Fitting a minibinder to a ParB-like nuclease domain

The surface covered by the binder lay on a ParB-like nuclease domain protein from Planctomycetia. It spanned several helices and the loops beside them, presenting aliphatic and aromatic side chains together with some charged residues and exposed backbone. All structures here were computed, and every verdict on binding came from calculated interface scores, not from experiment.

Target sequence: MTQRIDRTTQRVGDRYHVWHTPRLWEQTKDYPVVEVEIASLKHLDVVCWFRDSHPATLRNVAAHFVRMQEADERIPILLDPNGQIFDGAHRVAEAMAAGKTTIRAVQLRRVPPPDEVVDSID

Starting binder sequence: MSFEELLKKFAESKTEEEREKYLDEMIEVSKDDPNAAAFLALILLARGDAERAEKAVERYEESQ

Here is the predicted structure of the unmutated complex.
């Protein structure tokens, strides 16, 4: 199962916290958009697309590629308060593939309460 | 060198020769981490390199 474009998810303990990205953008609409060095981002810590219930098969990777092709690279990514990717990993992958060294980002000042807390995102 | 360190080197690269070097190294080190392999495969697919993208996924699967 691919991550939906209108949501971002983090594993917290044995459960998943889910944020609806339109609400995140509304909450940050007046925040500055900054150019950040892609090399300064920590990609592996925030990428949890594959796990025991959703393995890294060629089919599942291809589904993520389709989502990446649908992303609008002009939309900034979201960073958490520590500068880690909160949403937009597909846009980061696309920018890297294109040879870009910077990407536009908006940084959260705090992690807001999740919209949902669920046991599974499959 | 770790996948994250190689990824940073790739992101800093100014020439295609440098990028190709780091892509080859990243394929080798991502075999034990499905998310690293997947992220690398997305970069490769976006660059039009389906062959190496498949290789990255296959090396992870073989390491299981």
């Amino acid at each position: 199962m691919t991550q939906r474009i209108d949501r971002t998810t983090q594993r917290v303990g044995d459960r998943y916290h889910v944020w609806h990205t339109p609400r995140l953008w509304e909450q940050t609409k007046d925040y500055p958009v900054v150019e950040v060095e892609i090399a300064s981002l920590k990609h592996l810590d925030v990428v949890c697309w594959f796990r025991d219930s959703h393995p890294a098969t060629l089919r599942n990777v291809a589904a993520h590629f389709v989502r990446m092709q649908e992303a609008d690279e002009r939309i900034p990514i979201l960073l958490d308060p520590n500068g880690q990717i909160f949403d937009g990993a597909h846009r980061v992958a696309e920018a890297m593939a294109a040879g870009k060294t910077t990407i536009r980002a908006v940084q959260l000042r705090r992690v807001p309460p999740p919209d949902e807390v669920v046991d599974s995102i499959d | 060198m770790s996948f994250e360190e190689l990824l940073k080197k790739f992101a800093e690269s100014k020439t295609e020769e440098e990028r190709e070097k780091y892509l080859d190294e990243m394929i080798e080190v991502s075999k034990d981490d499905p998310n690293a392999a997947a992220f690398l495969a997305l970069i490769l697919l976006a660059r039009g390199d389906a062959e190496r993208a498949e290789k990255a996924v296959e090396r992870y699967e073989e390491s299981q």

The binder was a helical protein of 64 residues that initially met the target with its first, third and fourth helices. Each step made a mutation in the running best and compared the variant with it. A mutation was carried forward only if the variant was superior by the score.

The first step, F10E, replaced a phenylalanine in the binder's first helix that lay against target Met96. Predicted binding was reduced, and Phe10 stayed. The variant could not be placed on the target with confidence. A charged carboxylate was probably a poor substitute for an aromatic ring beside the nonpolar methionine.

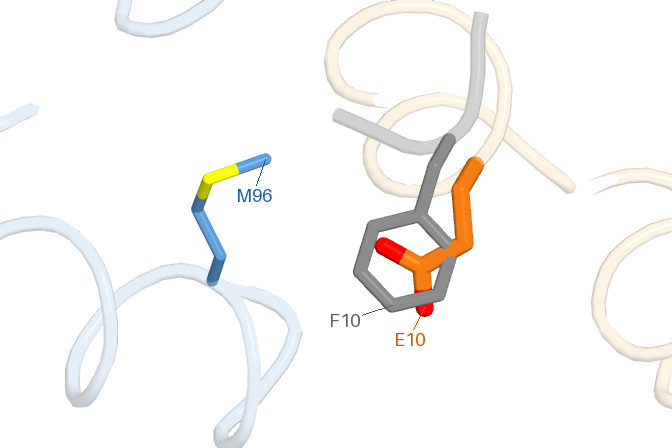
F10E is overlaid on the earlier design's pose near target Met96, with the old side chain gray, the new one orange and the target's residues blue. Here and below, any dashes link polar atoms that lie close in one sampled model; the text counts only contacts that most of the models share.

Step 2, Y60L, changed a tyrosine in the fourth helix that touched target Ala56. The result was a predicted gain, and the variant became the running best. Leu60 still touched Ala56, while binder Glu4 gained contact with target Asp45 and binder Arg19 with target Gly99. Leucine apparently sufficed to cover the small alanine, although the benefit may also have come from those distant adjustments.

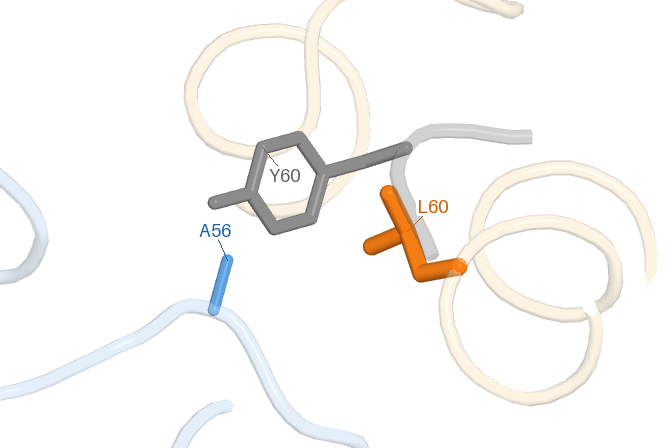
Y60L is shown beside target Ala56.

In step 3, E12A shortened a first-helix glutamate that rested against target Ala39. Predicted affinity was higher, so E12A joined Y60L in the running best. Ala12 only grazed target Ala39 and Thr101. The gain may therefore have come from removing a charge beside a nonpolar spot, or from alanine's preference for helices.

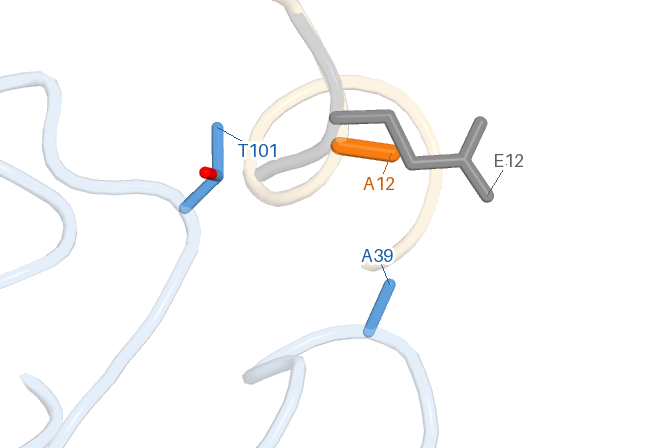
E12A is shown with target Ala39 and Thr101.

Step 4, A11L, enlarged the neighboring alanine, which sat against target Ile38, Ala39 and Met96. A large predicted loss followed, and the mutation was dropped. No reliable arrangement of the complex emerged. The alanine methyl group probably filled a tight space, where leucine would have pushed the helix away despite being hydrophobic.

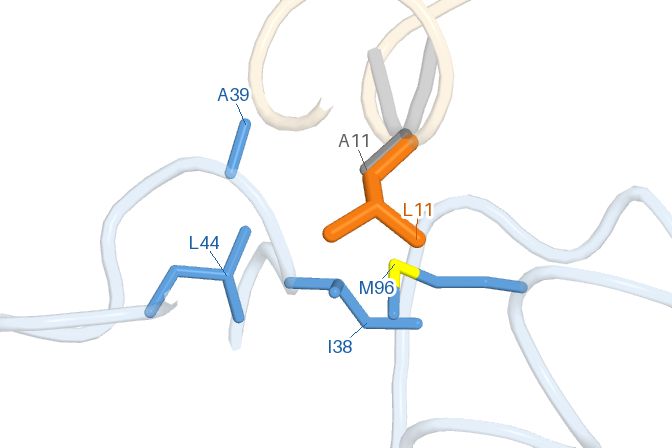
A11L is overlaid on the earlier pose among target Ile38, Ala39, Leu44 and Met96.

Binder Asn35, in the third helix, touched target Phe50 when step 5 introduced N35D. The variant was far inferior by the score and was set aside. Its position on the target was uncertain. Aspartate has nearly the shape of asparagine, so the likely cost was a charge held close to the binder's backbone, where it may have had little access to water.

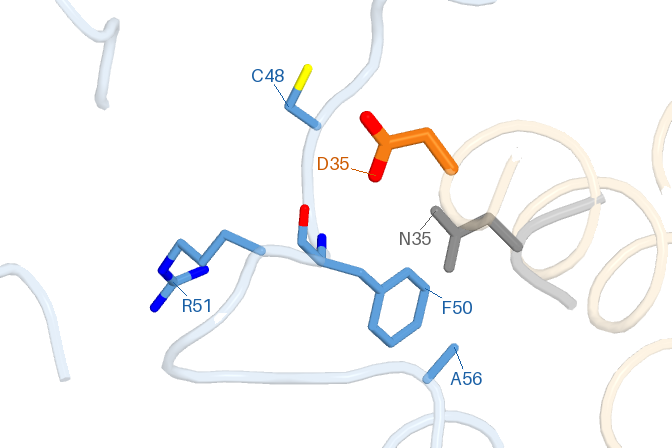
N35D is shown with target Cys48, Phe50, Arg51 and Ala56.

Step 6, L45D, altered a third-helix leucine in contact with target Phe65. Predicted binding was greatly reduced, and Leu45 was retained. The prediction gave no dependable contacts for the aspartate. It presumably took nonpolar cover away from the ring and put there a charge that was costly to bury.

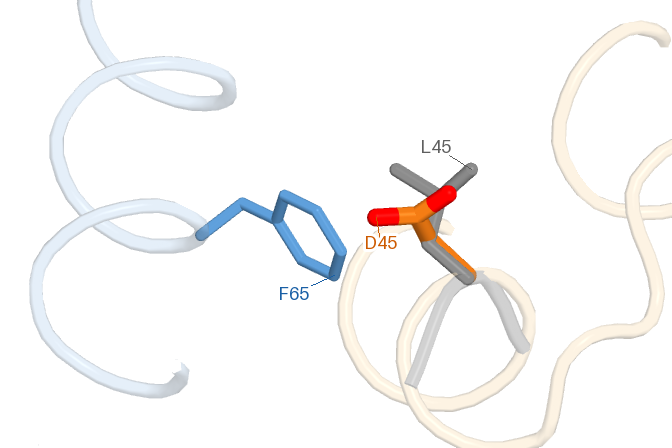
L45D is overlaid on the earlier pose beside target Phe65.

In step 7, L7V trimmed a first-helix leucine lying against target Leu44 and Met96. Predicted binding was essentially unchanged, so the running best kept Leu7. Valine reached the same partners, suggesting that a smaller hydrophobic side chain could do the job. Elsewhere, binder Gln64 gained a hydrogen bond to the backbone of target Ala56, and binder Phe39 lost contact with target Ala93.

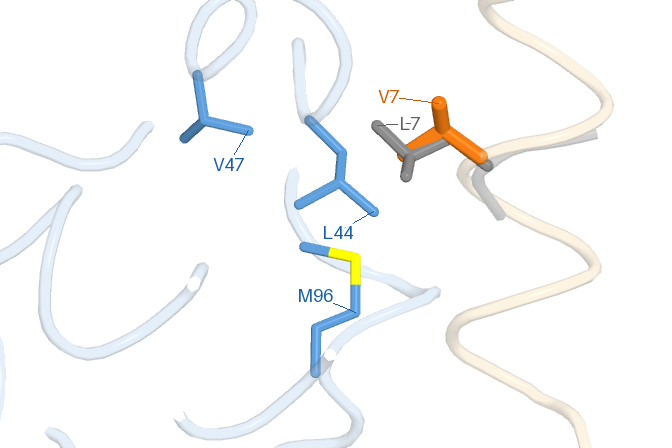
L7V is shown with target Leu44, Val47 and Met96.

Step 8 was R19F, in the second helix, where the arginine touched target Gly99 and hydrogen-bonded to its backbone. Predicted affinity was much lower, and Arg19 stayed. The modelled complex was too uncertain to interpret in detail. A phenylalanine side chain cannot donate a hydrogen bond, so the loss of that polar link was a plausible cause.

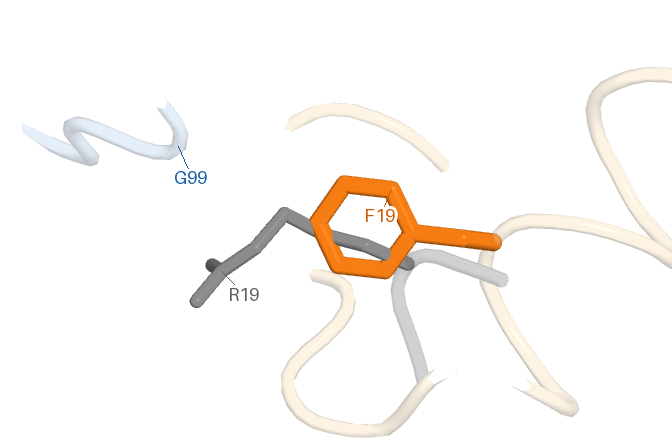
R19F is shown beside target Gly99.

Step 9, I43L, exchanged a third-helix isoleucine touching target Ala97 for its isomer. The variant was about level with the running best by the score and was not adopted. Leu43 kept the Ala97 contact. Binder Asn35 gained a hydrogen bond to the backbone of target Ala56, while binder Val57 parted from target Leu58. Where the side chain branched seemed to matter little.

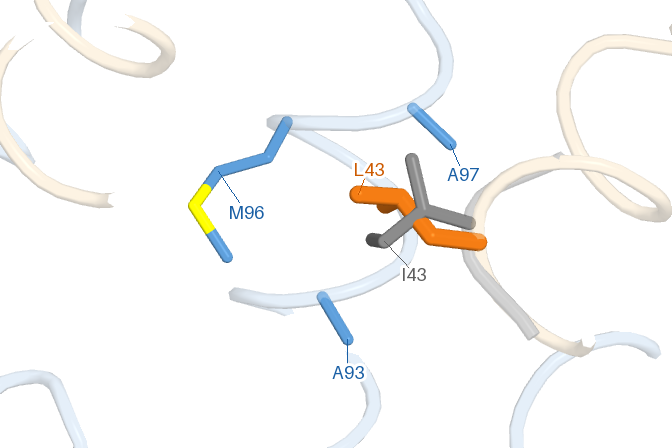
I43L is shown with target Ala93, Met96 and Ala97.

In step 10, F39D replaced a third-helix phenylalanine that contacted target Val47, Cys48, Trp49, Ala93 and Met96. The predicted loss was large, leaving the running best as it was. No trustworthy binding mode was found. The ring had bridged two nonpolar stretches of the target, which a short, charged side chain probably could not do.

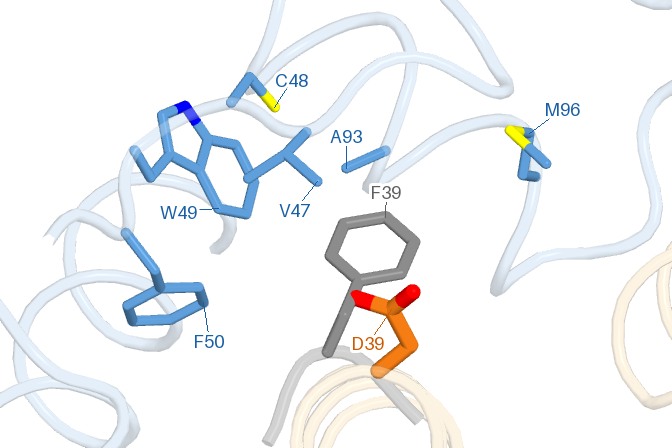
F39D is shown among target Val47, Cys48, Trp49, Phe50, Ala93 and Met96.

Step 11, K8L, changed a first-helix lysine that lay alongside target Leu44. Predicted binding fell sharply, and Lys8 was kept. The variant's placement was unreliable, and the earlier contact did not explain the result, since leucine would ordinarily suit a leucine neighbor.

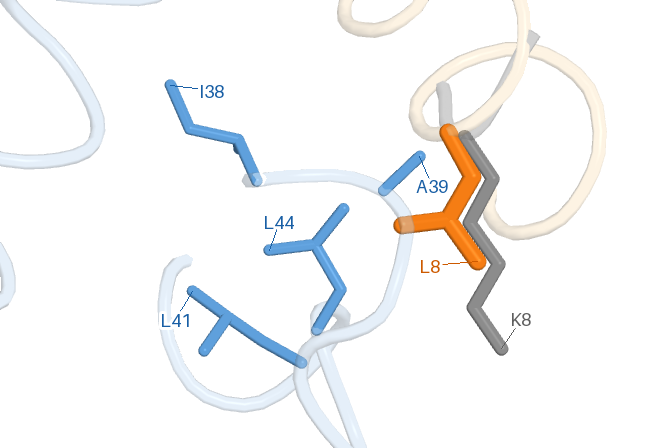
K8L is overlaid on the earlier pose near target Ile38, Ala39, Leu41 and Leu44.

Step 12 returned to binder Asn35, still against target Phe50, with N35F. This variant ranked far below the running best in predicted affinity and was discarded. Aromatic rings can stack, but no credible complex appeared to support such a pairing. The rigid, bulky ring may not have fitted beside the target loop.

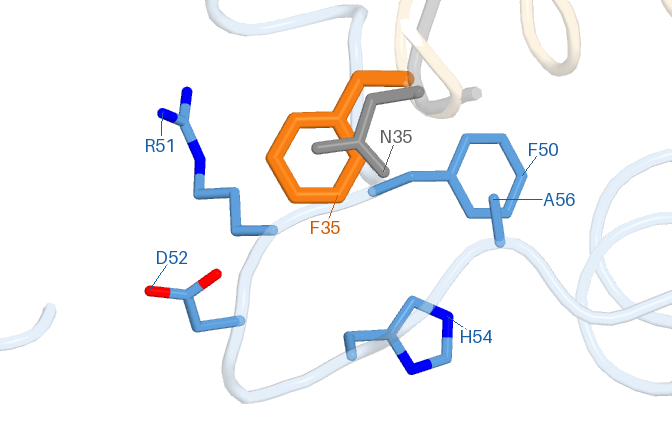
N35F is overlaid on the earlier pose near target Phe50, Arg51, Asp52, His54 and Ala56.

In step 13, L42R replaced a third-helix leucine surrounded by target Trp49, Phe50, Val61, His64, Phe65 and Met68. The outcome was a large predicted loss, and the mutation was rejected. The binder no longer had a well-defined position. Arginine was probably too long and too highly charged for this largely hydrophobic pocket.

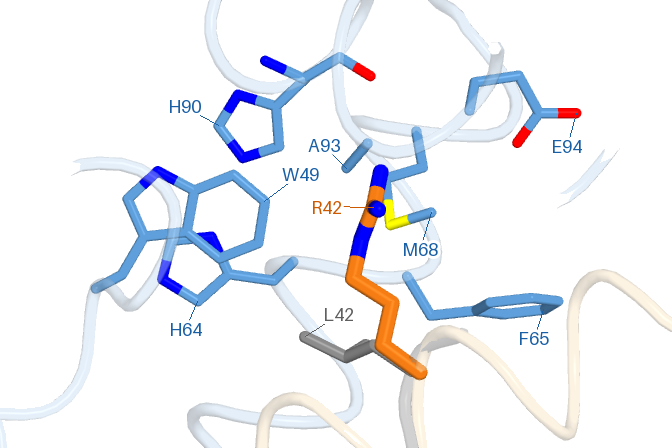
L42R is overlaid on the earlier pose among target Trp49, His64, Phe65, Met68, His90, Ala93 and Glu94.

Step 14, L42A, put a small nonpolar residue in place of the same leucine, in the same pocket. Predicted affinity was again much lower, and Leu42 remained. The alanine's contacts could not be assigned reliably, but it probably left a cavity. Together, the two mutations suggested that the pocket needed both nonpolar character and enough volume to fill it.

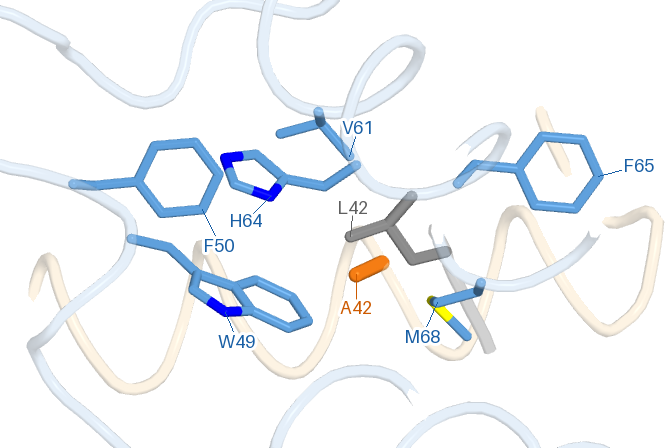
L42A is shown among target Trp49, Phe50, Val61, His64, Phe65 and Met68.

Step 15, V57F, enlarged a fourth-helix valine that touched target Leu58. Predicted binding was improved, and V57F entered the running best alongside Y60L and E12A. Phe57 now lay against target Val61. Binder Glu4 also gained a hydrogen bond to the backbone of target Leu44, and binder Ile43 reached target Ala93. The ring probably extended the hydrophobic contact around binder Leu42, which had also touched Val61.

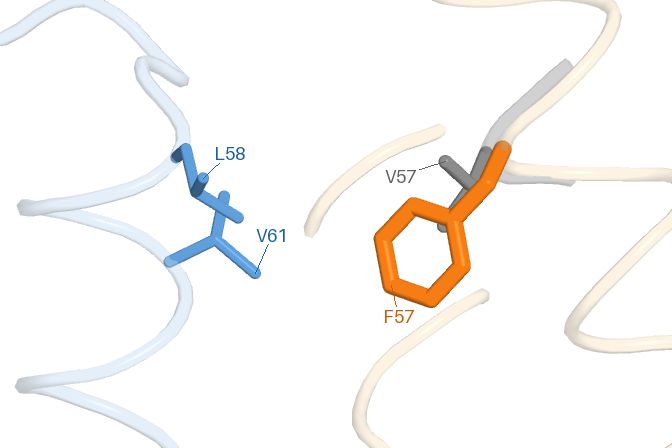
V57F is shown with target Leu58 and Val61.

In the new running best, binder Asn35 touched target Phe50 and Arg51, and step 16 introduced N35E. There was no appreciable predicted gain or loss, so Asn35 stayed. Glu35 kept both partners. Binder Asp33 formed a salt bridge with target Arg51 and binder Phe57 reached target Leu58, but the Glu4 and Ile43 interactions gained in step 15 disappeared.

Negative charge alone thus seemed not to explain the result with aspartate. The longer, flexible glutamate may have carried its charge toward water while avoiding the bulk of a ring. The comparison was imperfect, however, because only N35E was tested with Phe57 present.

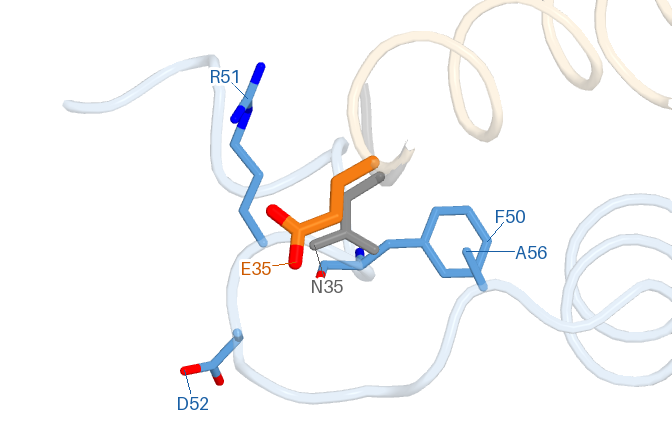
N35E is shown with target Phe50, Arg51, Asp52 and Ala56.

Step 17, L7E, revisited binder Leu7, then in contact with target Leu44, Asp45 and Met96. The variant was far inferior by the score and was not kept. Glu7 still touched Leu44 and Met96, but not Asp45. Binder Phe3 lost target Cys48, and binder Glu4 lost both its contact with Asp45 and its hydrogen bond to the Leu44 backbone, although binder Phe39 gained target Val46. Since valine had been tolerated, the likely problem was a carboxylate set among nonpolar groups and near the like charge of Asp45.

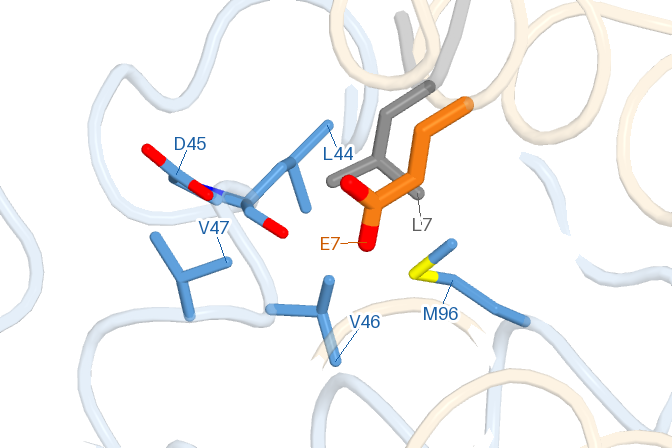
L7E is shown with target Leu44, Asp45, Val46, Val47 and Met96.

In step 18, R47F replaced a third-helix arginine that touched target Ala97 and hydrogen-bonded to its backbone. Predicted binding was greatly reduced, and Arg47 was retained. No convincing complex was obtained. As at binder position 19, a nonpolar ring probably could not compensate for the lost hydrogen bond.

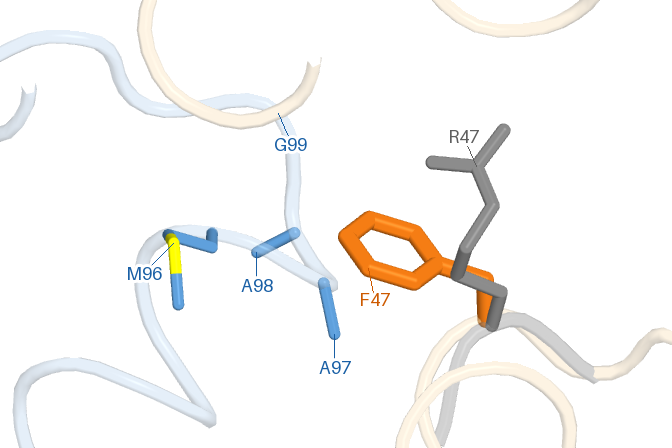
R47F is overlaid on the earlier pose near target Met96, Ala97, Ala98 and Gly99.

The best design overall was E12A + V57F + Y60L, reached at step 15. It was far superior to the starting design by the score, and its interface was predicted with confidence.

Final binder sequence: MSFEELLKKFAASKTEEEREKYLDEMIEVSKDDPNAAAFLALILLARGDAERAEKAFERLEESQ

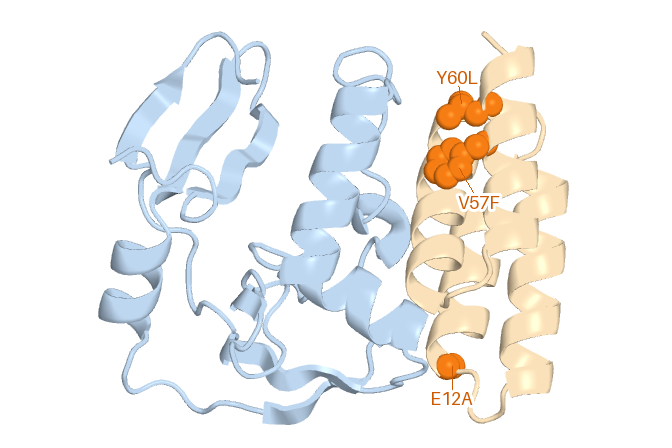
The whole final complex is shown with the target pale blue, the binder pale orange and the side chains changed by E12A + V57F + Y60L as orange spheres.

The predictions favored a hydrophobic center on the binder's third helix. Leu42 filled the pocket lined by target Phe50, Val61, His64, Phe65 and Met68, Phe39 covered target Val47 through Trp49, and Leu45 lay against target Phe65. Position 43 accepted either isoleucine or leucine. On the fourth helix, phenylalanine was preferred to valine at 57, and leucine to tyrosine at 60. Along the first helix, the favored residues were leucine or valine at 7, lysine at 8, phenylalanine at 10 and small alanines at 11 and 12.

Around that center, the predictions favored polar side chains: binder Arg19 and Arg47 for hydrogen bonds to the backbone of target Gly99 and Ala97, and asparagine or glutamate at 35. They argued against introducing charge at binder positions 7, 10, 39, 42 and 45, shrinking Leu42, enlarging Ala11, or placing aspartate at 35. Added hydrophobicity was no general remedy, since leucine at 8 and phenylalanine at 19, 35 or 47 each brought a large predicted loss.